Antibody designs against a DUF739 family protein

The target is a DUF739 family protein from Actinomycetaceae.

Target sequence: MTLCATVGHMETIGTGGFDNANTAIGSVLNQYLFECDITKTHFAQVLNANKSVLSRKLRGRVTWSATEIATAAAFLGLEPNDIMPTMQIDGGKVYWQPAPYKPGYARPRTDLLCPRKDSNLRPTA

Starting antibody Fv, with each chain numbered sequentially: VH: QVQLVQSGAEVKKPGSSVKVSCKASGGTFSSYGFSWVRQAPGQGLEWMGGIFPSSGTPNYAQKFQGRVTITADESTSTAYMELSSLRSEDTAVYYCARPDYGPSYFIMGVWGQGTTVTVSS VL: QSVLTQPPSVSEAPRQRVTISCSGSSSNSNSITANWYQQLPGKAPKLLIYYSNFRPSGVSDRFSGSKSGTSASLAISGLQSEDEADYYCAALDRSSRVVVFGGGTQLTVL

Computed backbone of the complex, before any changes:
Amino acid sequence: MTLCATVGHMETIGTGGFDNANTAIGSVLNQYLFECDITKTHFAQVLNANKSVLSRKLRGRVTWSATEIATAAAFLGLEPNDIMPTMQIDGGKVYWQPAPYKPGYARPRTDLLCPRKDSNLRPTA
Amino acid sequence: QVQLVQSGAEVKKPGSSVKVSCKASGGTFSSYGFSWVRQAPGQGLEWMGGIFPSSGTPNYAQKFQGRVTITADESTSTAYMELSSLRSEDTAVYYCARPDYGPSYFIMGVWGQGTTVTVSS
Amino acid sequence: QSVLTQPPSVSEAPRQRVTISCSGSSSNSNSITANWYQQLPGKAPKLLIYYSNFRPSGVSDRFSGSKSGTSASLAISGLQSEDEADYYCAALDRSSRVVVFGGGTQLTVL
């Protein structure tokens, strides 16, 4: 089992990453849910989980399984690499940097919440 | 440790421009958006604009549209804010900020020390 | 973009609970999602609450956030003298990606 997030936060904040990969995953997913106005109730159903469990996953208190990561990516019209963090070693400690957020890139499968916006934060091609 | 270190205080004349830098250390620069927020003496916080370095396209509050330019330079891990056509009302402390959770400049969890800009004749 | 309205000041006795409101409307949004900041005199703001009800590590559980429709609230329980500060809410307009701060609320602990 990984270290308690509270203890790790105090010592690992210095690198700007998370000491827990699940927190880095949750932070990017939470941002896409906010952008696309997807409720946590709906997303929990997509993951076959309850809302309480999802809330803990988004904070990194419960792990993300490979199936959940793949399901989340597919639902949002993303690839798993769009939500997976990268490992960084600094001062002999492992940190997890969240994936770069791509505003307006998500395409939820239900087609209900996040229409593509060409004038968004992306330059026109 | 994540730090945002801003350039030093400036005294400017009306009609001139100021460019404030915000150097980020700790973390991958392009993973996070940056906000610029100012506060005039005795006044509230005022969001000026933000940028996602990965896209390079800034967003500005309407009040500052046309006078503010926000940029990011990944090679130096530095965000910039330039405000032109300065007036006495632009006297304020200017902050940069970035998130400490998620990538969005909406979550301002880490703040620079602030840069005092004084506009006086 | 909408204006976020906060009361200019609130006061309450030590060890009591105070609530600071933040209300506004974004014409195309069905709810407000607010971040809350504390600013002590002479200091940079500090994030207390993000996405309406999440608390960053290191923020006391005496601080909590909630939302109802187009209103958001910050609650502070067990008031202490060090809670005297200015408190700001902020919201994001999703379509323009512009952030708006409320006008701030000055908290006095009597």

All structures and effects on binding described here are inferred by computation, not observed in experiments.

Heavy-chain Ser55Met/Thr57Phe is expected to hurt relative to the starting antibody, which remains the reference. Neither original CDR-H2 residue touches the target consistently, and the design with larger, hydrophobic side chains cannot be placed reliably. The contacts do not explain the loss.

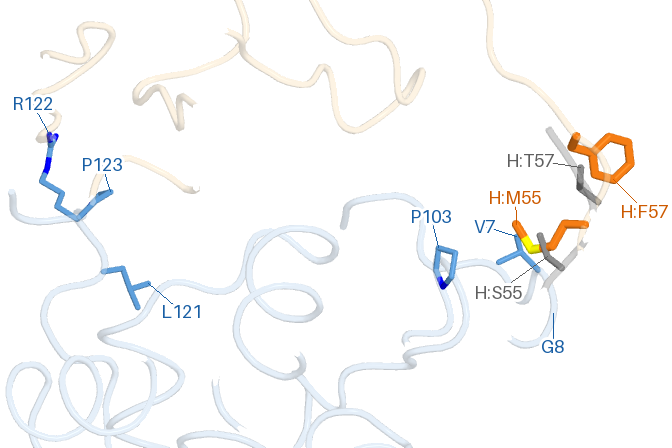
Heavy-chain Ser55Met/Thr57Phe with target Val7, Pro103 and Arg122; in the close-ups, old side chains are gray, new ones orange and target residues blue. These views use one predicted model apiece and draw its polar contacts as dashes; the text counts only contacts that most of the models share.

Heavy-chain Gly27Ser/Ser54Ala with light-chain Ser57Lys is also expected to hurt, and is dropped. Gly27 in CDR-H1 forms a backbone hydrogen bond with target Thr15, while the serines contribute little direct contact. The new binding geometry is uncertain, but a side chain at position 27 may disturb a conformation that glycine allows.

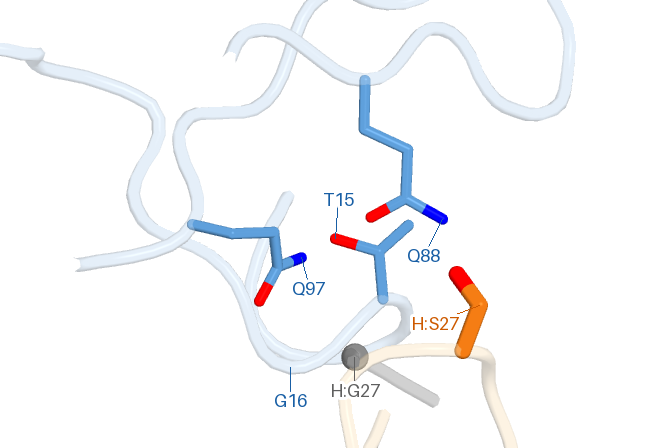
Heavy-chain Gly27Ser, laid onto the earlier pose, with target Thr15, Gly16, Gln88 and Gln97.

Light-chain Asn53Asp/Leu92Val is expected to help, and this design becomes the reference. Valine in CDR-L3 rests against target Phe34 as leucine did, and position 53 in CDR-L2 has no lasting contact in either form. The antibody shifts, bringing heavy-chain Phe106 against target Gln31 and light-chain Arg94 against target Asp37. The benefit may come from this repositioning.

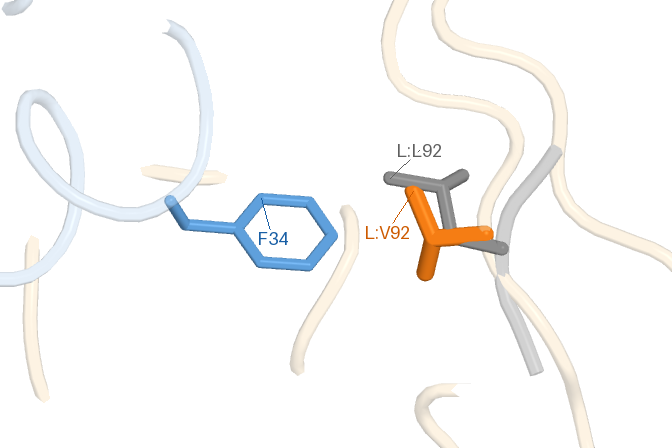
Light-chain Leu92Val with target Phe34.

With heavy-chain Pro103Leu/Ser104Gly, the expected effect is to hurt greatly, so the reference stands. Pro103 in CDR-H3 sits against target Val28, Gln31 and Tyr101, and Ser104 also touches Gln31. No dependable pose emerges after the swaps. Both increase backbone freedom, which could loosen a loop that needs a defined shape.

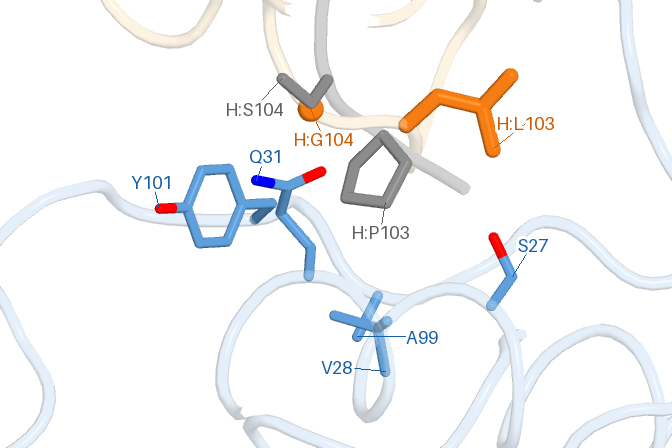
Heavy-chain Pro103Leu/Ser104Gly with target Val28, Gln31 and Tyr101.

Heavy-chain Gly27Ala/Tyr101Asp/Gly102Pro is expected to hurt severely and is not kept. Heavy-chain Tyr101 lies against target Ser27 and hydrogen-bonds to target Asn30 and the Leu58 backbone, while both glycines only graze the target. The design's position is unresolved. Placing a charge in the tyrosine's site or restricting the glycine backbones could each be responsible.

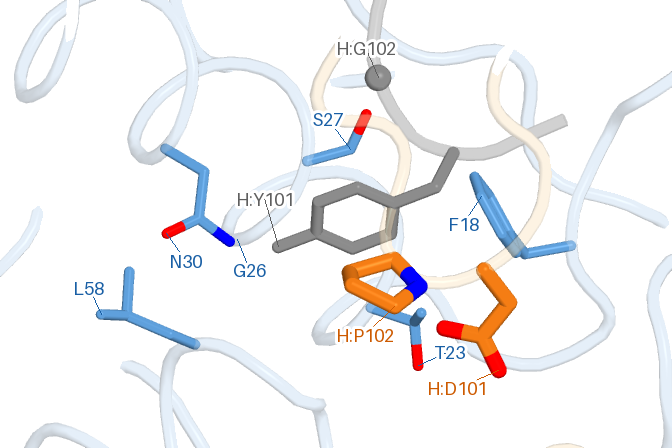
Heavy-chain Tyr101Asp/Gly102Pro with target Phe18, Ser27, Asn30 and Leu58.

Combining heavy-chain Ser31Tyr/Ser104His with light-chain Tyr51Phe is expected to hurt badly, leaving the reference unchanged. Ser31 in CDR-H1 hydrogen-bonds to the backbone of target Pro98, and Ser104 touches target Gln31. Tyr51 in CDR-L2 hydrogen-bonds to Gln31 and lies against target Phe34. The model finds no reliable arrangement, but phenylalanine lacks the bonding hydroxyl, and tyrosine may be too large for the serine's place.

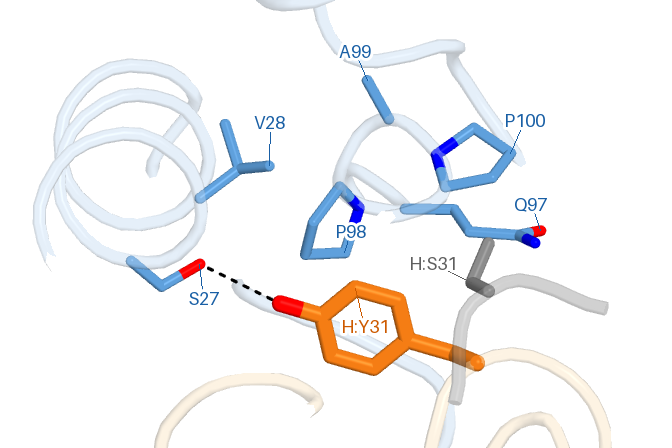
Heavy-chain Ser31Tyr with target Gln97, Pro98, Ala99 and Pro100.

Heavy-chain Phe52Met with light-chain Tyr51Val/Ser95Trp is likewise expected to hurt greatly and is discarded. The swaps remove the CDR-H2 ring that meets target Tyr101 and Pro103, along with the tyrosine that engages target Gln31 and Phe34. Ser95 has no persistent contact. The resulting pose is uncertain, and the loss of either aromatic side chain is a plausible cause.

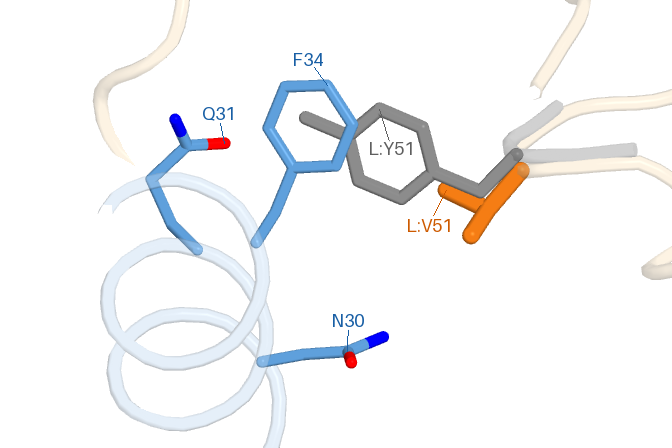
Light-chain Tyr51Val, laid onto the earlier pose, with target Asn30, Gln31 and Phe34.

Heavy-chain Thr28Asn/Ser104His is expected to make little difference, and the reference is retained. Thr28 in CDR-H1 touches target Gln97 and bonds to it through its own backbone, whereas asparagine only brushes it. His104 keeps contact with target Gln31 and reaches target Tyr101, but heavy-chain Phe106 leaves target Gln31 and Phe34. Gains and losses may cancel, and His104 alone seems unlikely to explain the earlier setback involving it.

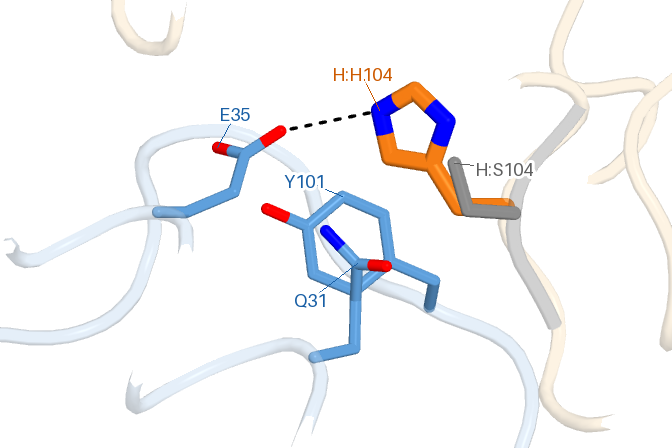
Heavy-chain Ser104His with target Gln31, Glu35 and Tyr101.

The heavy-chain pair Arg98Asn/Pro103Phe is expected to hurt substantially and is set aside. Arg98, at the base of CDR-H3, hardly touches target Gly16, although it could support the loop. Pro103 fits against target Val28, Gln31 and Tyr101, where phenylalanine would add bulk and remove a backbone constraint. This remains an inference, as the design has no well-defined pose.

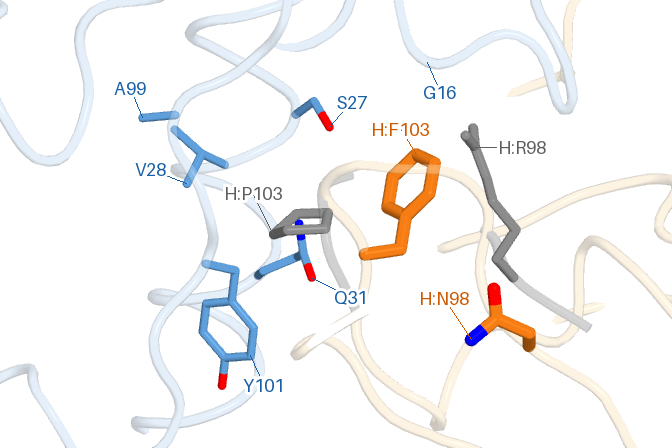
Heavy-chain Arg98Asn/Pro103Phe with target Gly16, Val28, Gln31 and Tyr101.

Heavy-chain Tyr101Gly with light-chain Phe54Tyr is expected to help and gives the new reference. Glycine gives up the tyrosine's bonds to target Asn30 and Leu58 and makes only glancing contacts. Tyr54 in CDR-L2 stays against target Arg59 and now hydrogen-bonds to Asn30, so the light chain takes over this polar partner. Light-chain Asp53 gains a salt bridge with Arg59, and heavy-chain Ser104 a hydrogen bond to target Gln31. Removing the large ring may let the loops settle, though the two swaps are not separated.

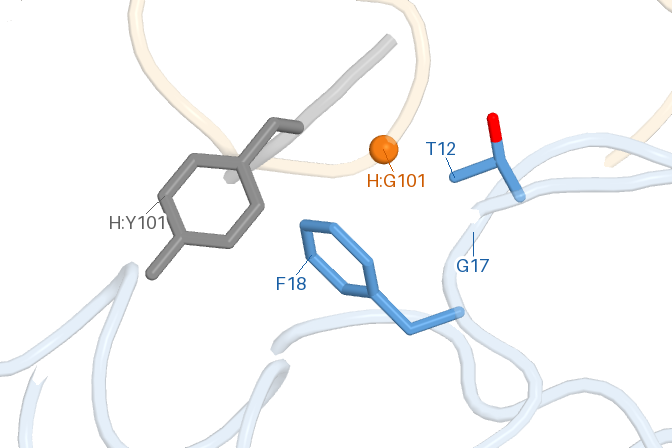
Heavy-chain Tyr101Gly, with the old binder laid onto the new pose, and target Thr12, Gly17 and Phe18.

Heavy-chain Asp100Thr/Phe106Tyr with light-chain Arg97Lys is expected to hurt, so the reference holds. In CDR-H3, Thr100 loses the backbone bond to target Gly17, while Tyr106 gains a hydrogen bond to target Asn30. Lys97 in CDR-L3 forms a salt bridge with target Asp37 instead of Glu35 and leaves target Pro103. The antibody moves, breaking the bonds from heavy-chain Thr28 and Ser31 to target Gln97 and Pro98. The new polar contacts apparently do not compensate.

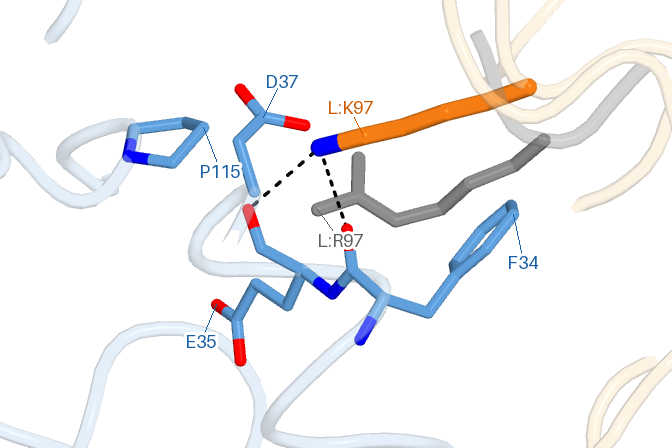
Light-chain Arg97Lys, with the old binder laid onto the new pose, and target Phe34, Glu35 and Asp37.

Light-chain Tyr50Arg/Arg97Leu is expected to hurt greatly and is not carried forward. Leucine cannot form the salt bridge with target Glu35 and only skims target Phe34. Framework position 50 has no stable target contact before or after. The pose changes, and light-chain Asp53 and Tyr54 lose their bonds to target Arg59 and Asn30. Either the missing charge pair or disturbed support for CDR-L2 could account for this.

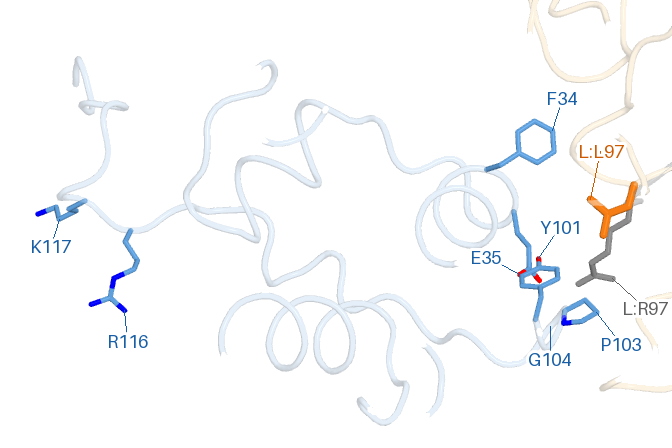
Light-chain Arg97Leu with target Phe34, Glu35 and Pro103.

Heavy-chain Phe52Tyr with light-chain Asn30Asp/Thr33Ile is expected to help, and replaces the reference. Tyr52 preserves the ring contacts with target Tyr101 and Pro103. In CDR-L1, Ile33 offers target Phe34 a more hydrophobic partner than threonine, while Asp30 has no regular contact in this model. Heavy-chain Tyr32 and Pro103 gain packing against target Gln97 and Pro98, respectively, although heavy-chain Phe106 leaves Phe34. Better nonpolar fit is a possible explanation.

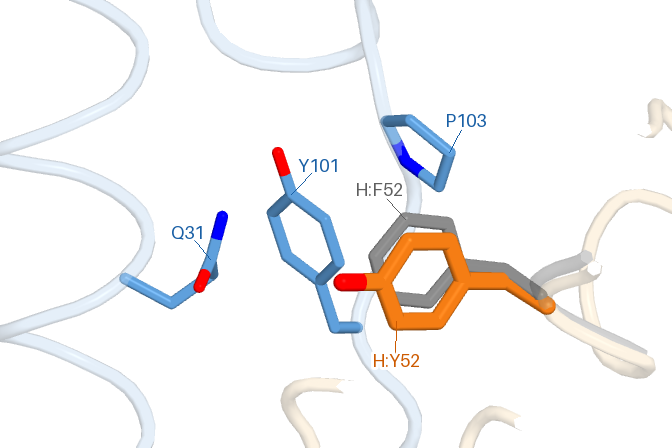
Heavy-chain Phe52Tyr with target Gln31, Tyr101 and Pro103.

Heavy-chain Asp100Asn with light-chain Ser31Gly/Val92Leu is expected to help as well, and is adopted as the reference. Asn100 loses the backbone bond to target Gly17, Gly31 stays clear of the target, and the restored Leu92 still meets target Phe34. Elsewhere, light-chain Asn28 joins the packing around Phe34, and heavy-chain Ser54 and Ser104 pack against target Pro100 and Gln31, respectively. The gain may be indirect, and the return to leucine suggests that valine was not essential.

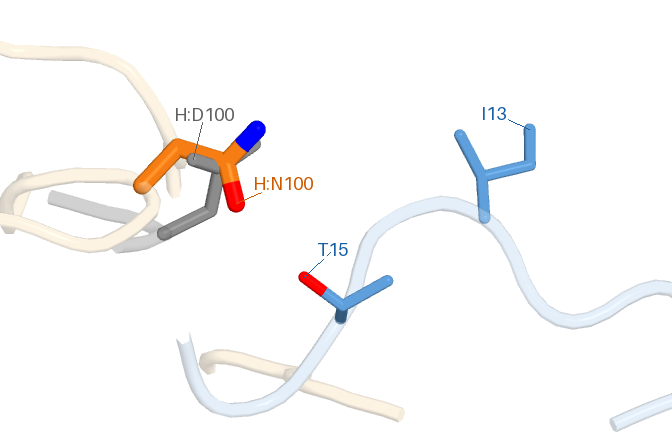
Heavy-chain Asp100Asn with target Ile13 and Thr15.

For heavy-chain Pro103Leu with light-chain Tyr51His, the expectation is that the swaps hurt considerably, and neither is kept. Leucine retains the proline's partners and adds target Gln31, but His51 trades the tyrosine's contact with target Asn30 and bond to Gln31 for packing on target Phe34. As the antibody shifts, heavy-chain Ser104 and Tyr32 lose their hydrogen bonds to target Gln31 and Gln97. Extra hydrophobic contact seems a poor substitute for this polar network.

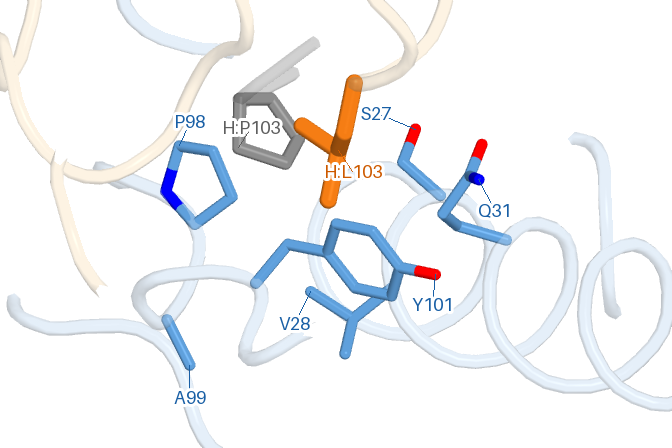
Heavy-chain Pro103Leu with target Ser27, Val28, Gln31, Pro98 and Tyr101.

Heavy-chain Gly102Ser with light-chain Ser27Leu/Ile33Val is expected to hurt greatly, and the reference stays. Ser102 remains in slight contact with target Phe18 and Ser27, Leu27 loses a marginal contact with target Asp37, and Val33 still touches target Phe34. Heavy-chain Ser54 leaves target Pro100. These small changes do not explain so large a loss, though CDR-H3 may depend on glycine's conformational freedom.

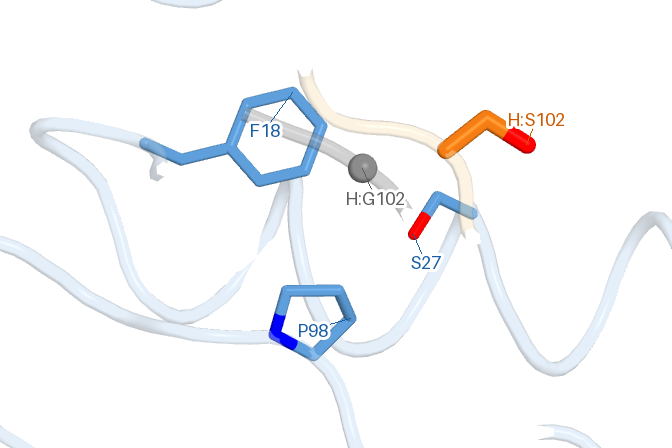
Heavy-chain Gly102Ser with target Phe18, Ser27 and Pro98.

Heavy-chain Asn100Asp with light-chain Ser29Thr/Tyr54Phe is expected to hurt severely and is dropped. Asp100 regains the backbone bond to target Gly17, and Thr29 in CDR-L1 keeps its bonds to target Asp37 while reaching target Thr39. Phe54, however, loses the hydrogen bond to target Asn30 and contact with target Leu58, and heavy-chain Val2 and Tyr32 lose interactions with target Gly16. The result fits a useful role for the Tyr54 hydroxyl without isolating it.

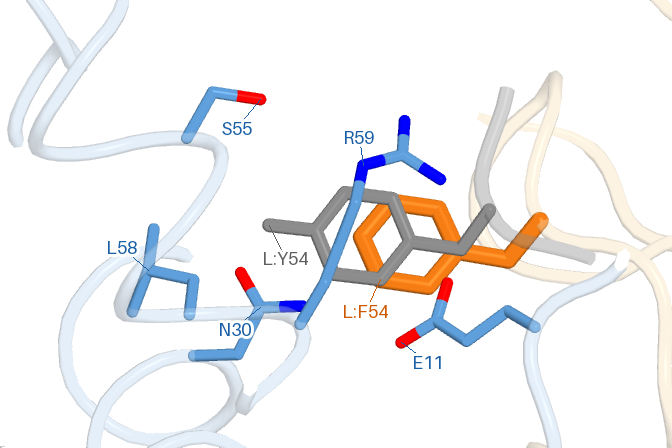
Light-chain Tyr54Phe with target Asn30, Leu58 and Arg59.

The best design is the reference produced by heavy-chain Asp100Asn with light-chain Ser31Gly/Val92Leu. It is predicted to bind far better than the start, with a confidently modelled interface. In total it carries heavy-chain Phe52Tyr/Asp100Asn/Tyr101Gly and light-chain Asn30Asp/Ser31Gly/Thr33Ile/Asn53Asp/Phe54Tyr.

Final sequence: VH: QVQLVQSGAEVKKPGSSVKVSCKASGGTFSSYGFSWVRQAPGQGLEWMGGIYPSSGTPNYAQKFQGRVTITADESTSTAYMELSSLRSEDTAVYYCARPNGGPSYFIMGVWGQGTTVTVSS VL: QSVLTQPPSVSEAPRQRVTISCSGSSSNSDGIIANWYQQLPGKAPKLLIYYSDYRPSGVSDRFSGSKSGTSASLAISGLQSEDEADYYCAALDRSSRVVVFGGGTQLTVL

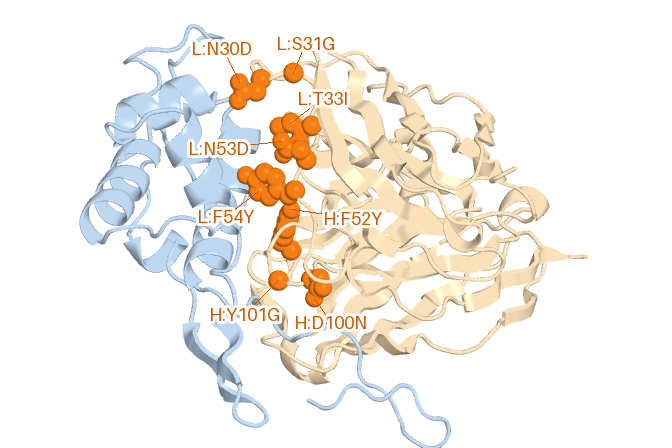
The final complex, with the target pale blue, the binder pale orange and side chains that differ from the start as orange spheres.

The predictions favor a binder that combines nonpolar and polar contacts along the target helix bearing Asn30, Gln31 and Phe34. Hydrophobic light-chain Ile33 and Leu92 meet Phe34, while hydroxyl-bearing light-chain Tyr51 and Tyr54 and heavy-chain Ser104 hydrogen-bond to the two amides. Around this helix, complementary charges pair light-chain Arg97, Asp53 and Asp30 with target Glu35, Arg59 and Lys40, respectively, and light-chain Ser29 bonds to target Asp37. On the heavy chain, Thr28, Ser31 and Tyr32 hold target Gln97 and Pro98, an aromatic ring at position 52 covers target Tyr101 and Pro103, and a compact Gly101, Gly102 and Pro103 segment shapes CDR-H3.

Because every design combines swaps, the evidence for any single position is tentative. Even so, the predictions argue against replacing heavy-chain Gly27, Gly102 or Pro103 and light-chain Tyr51 or Arg97, against removing the hydroxyl of light-chain Tyr54, and against adding local contacts at the cost of the existing hydrogen bonds to target Gln31 and Gln97.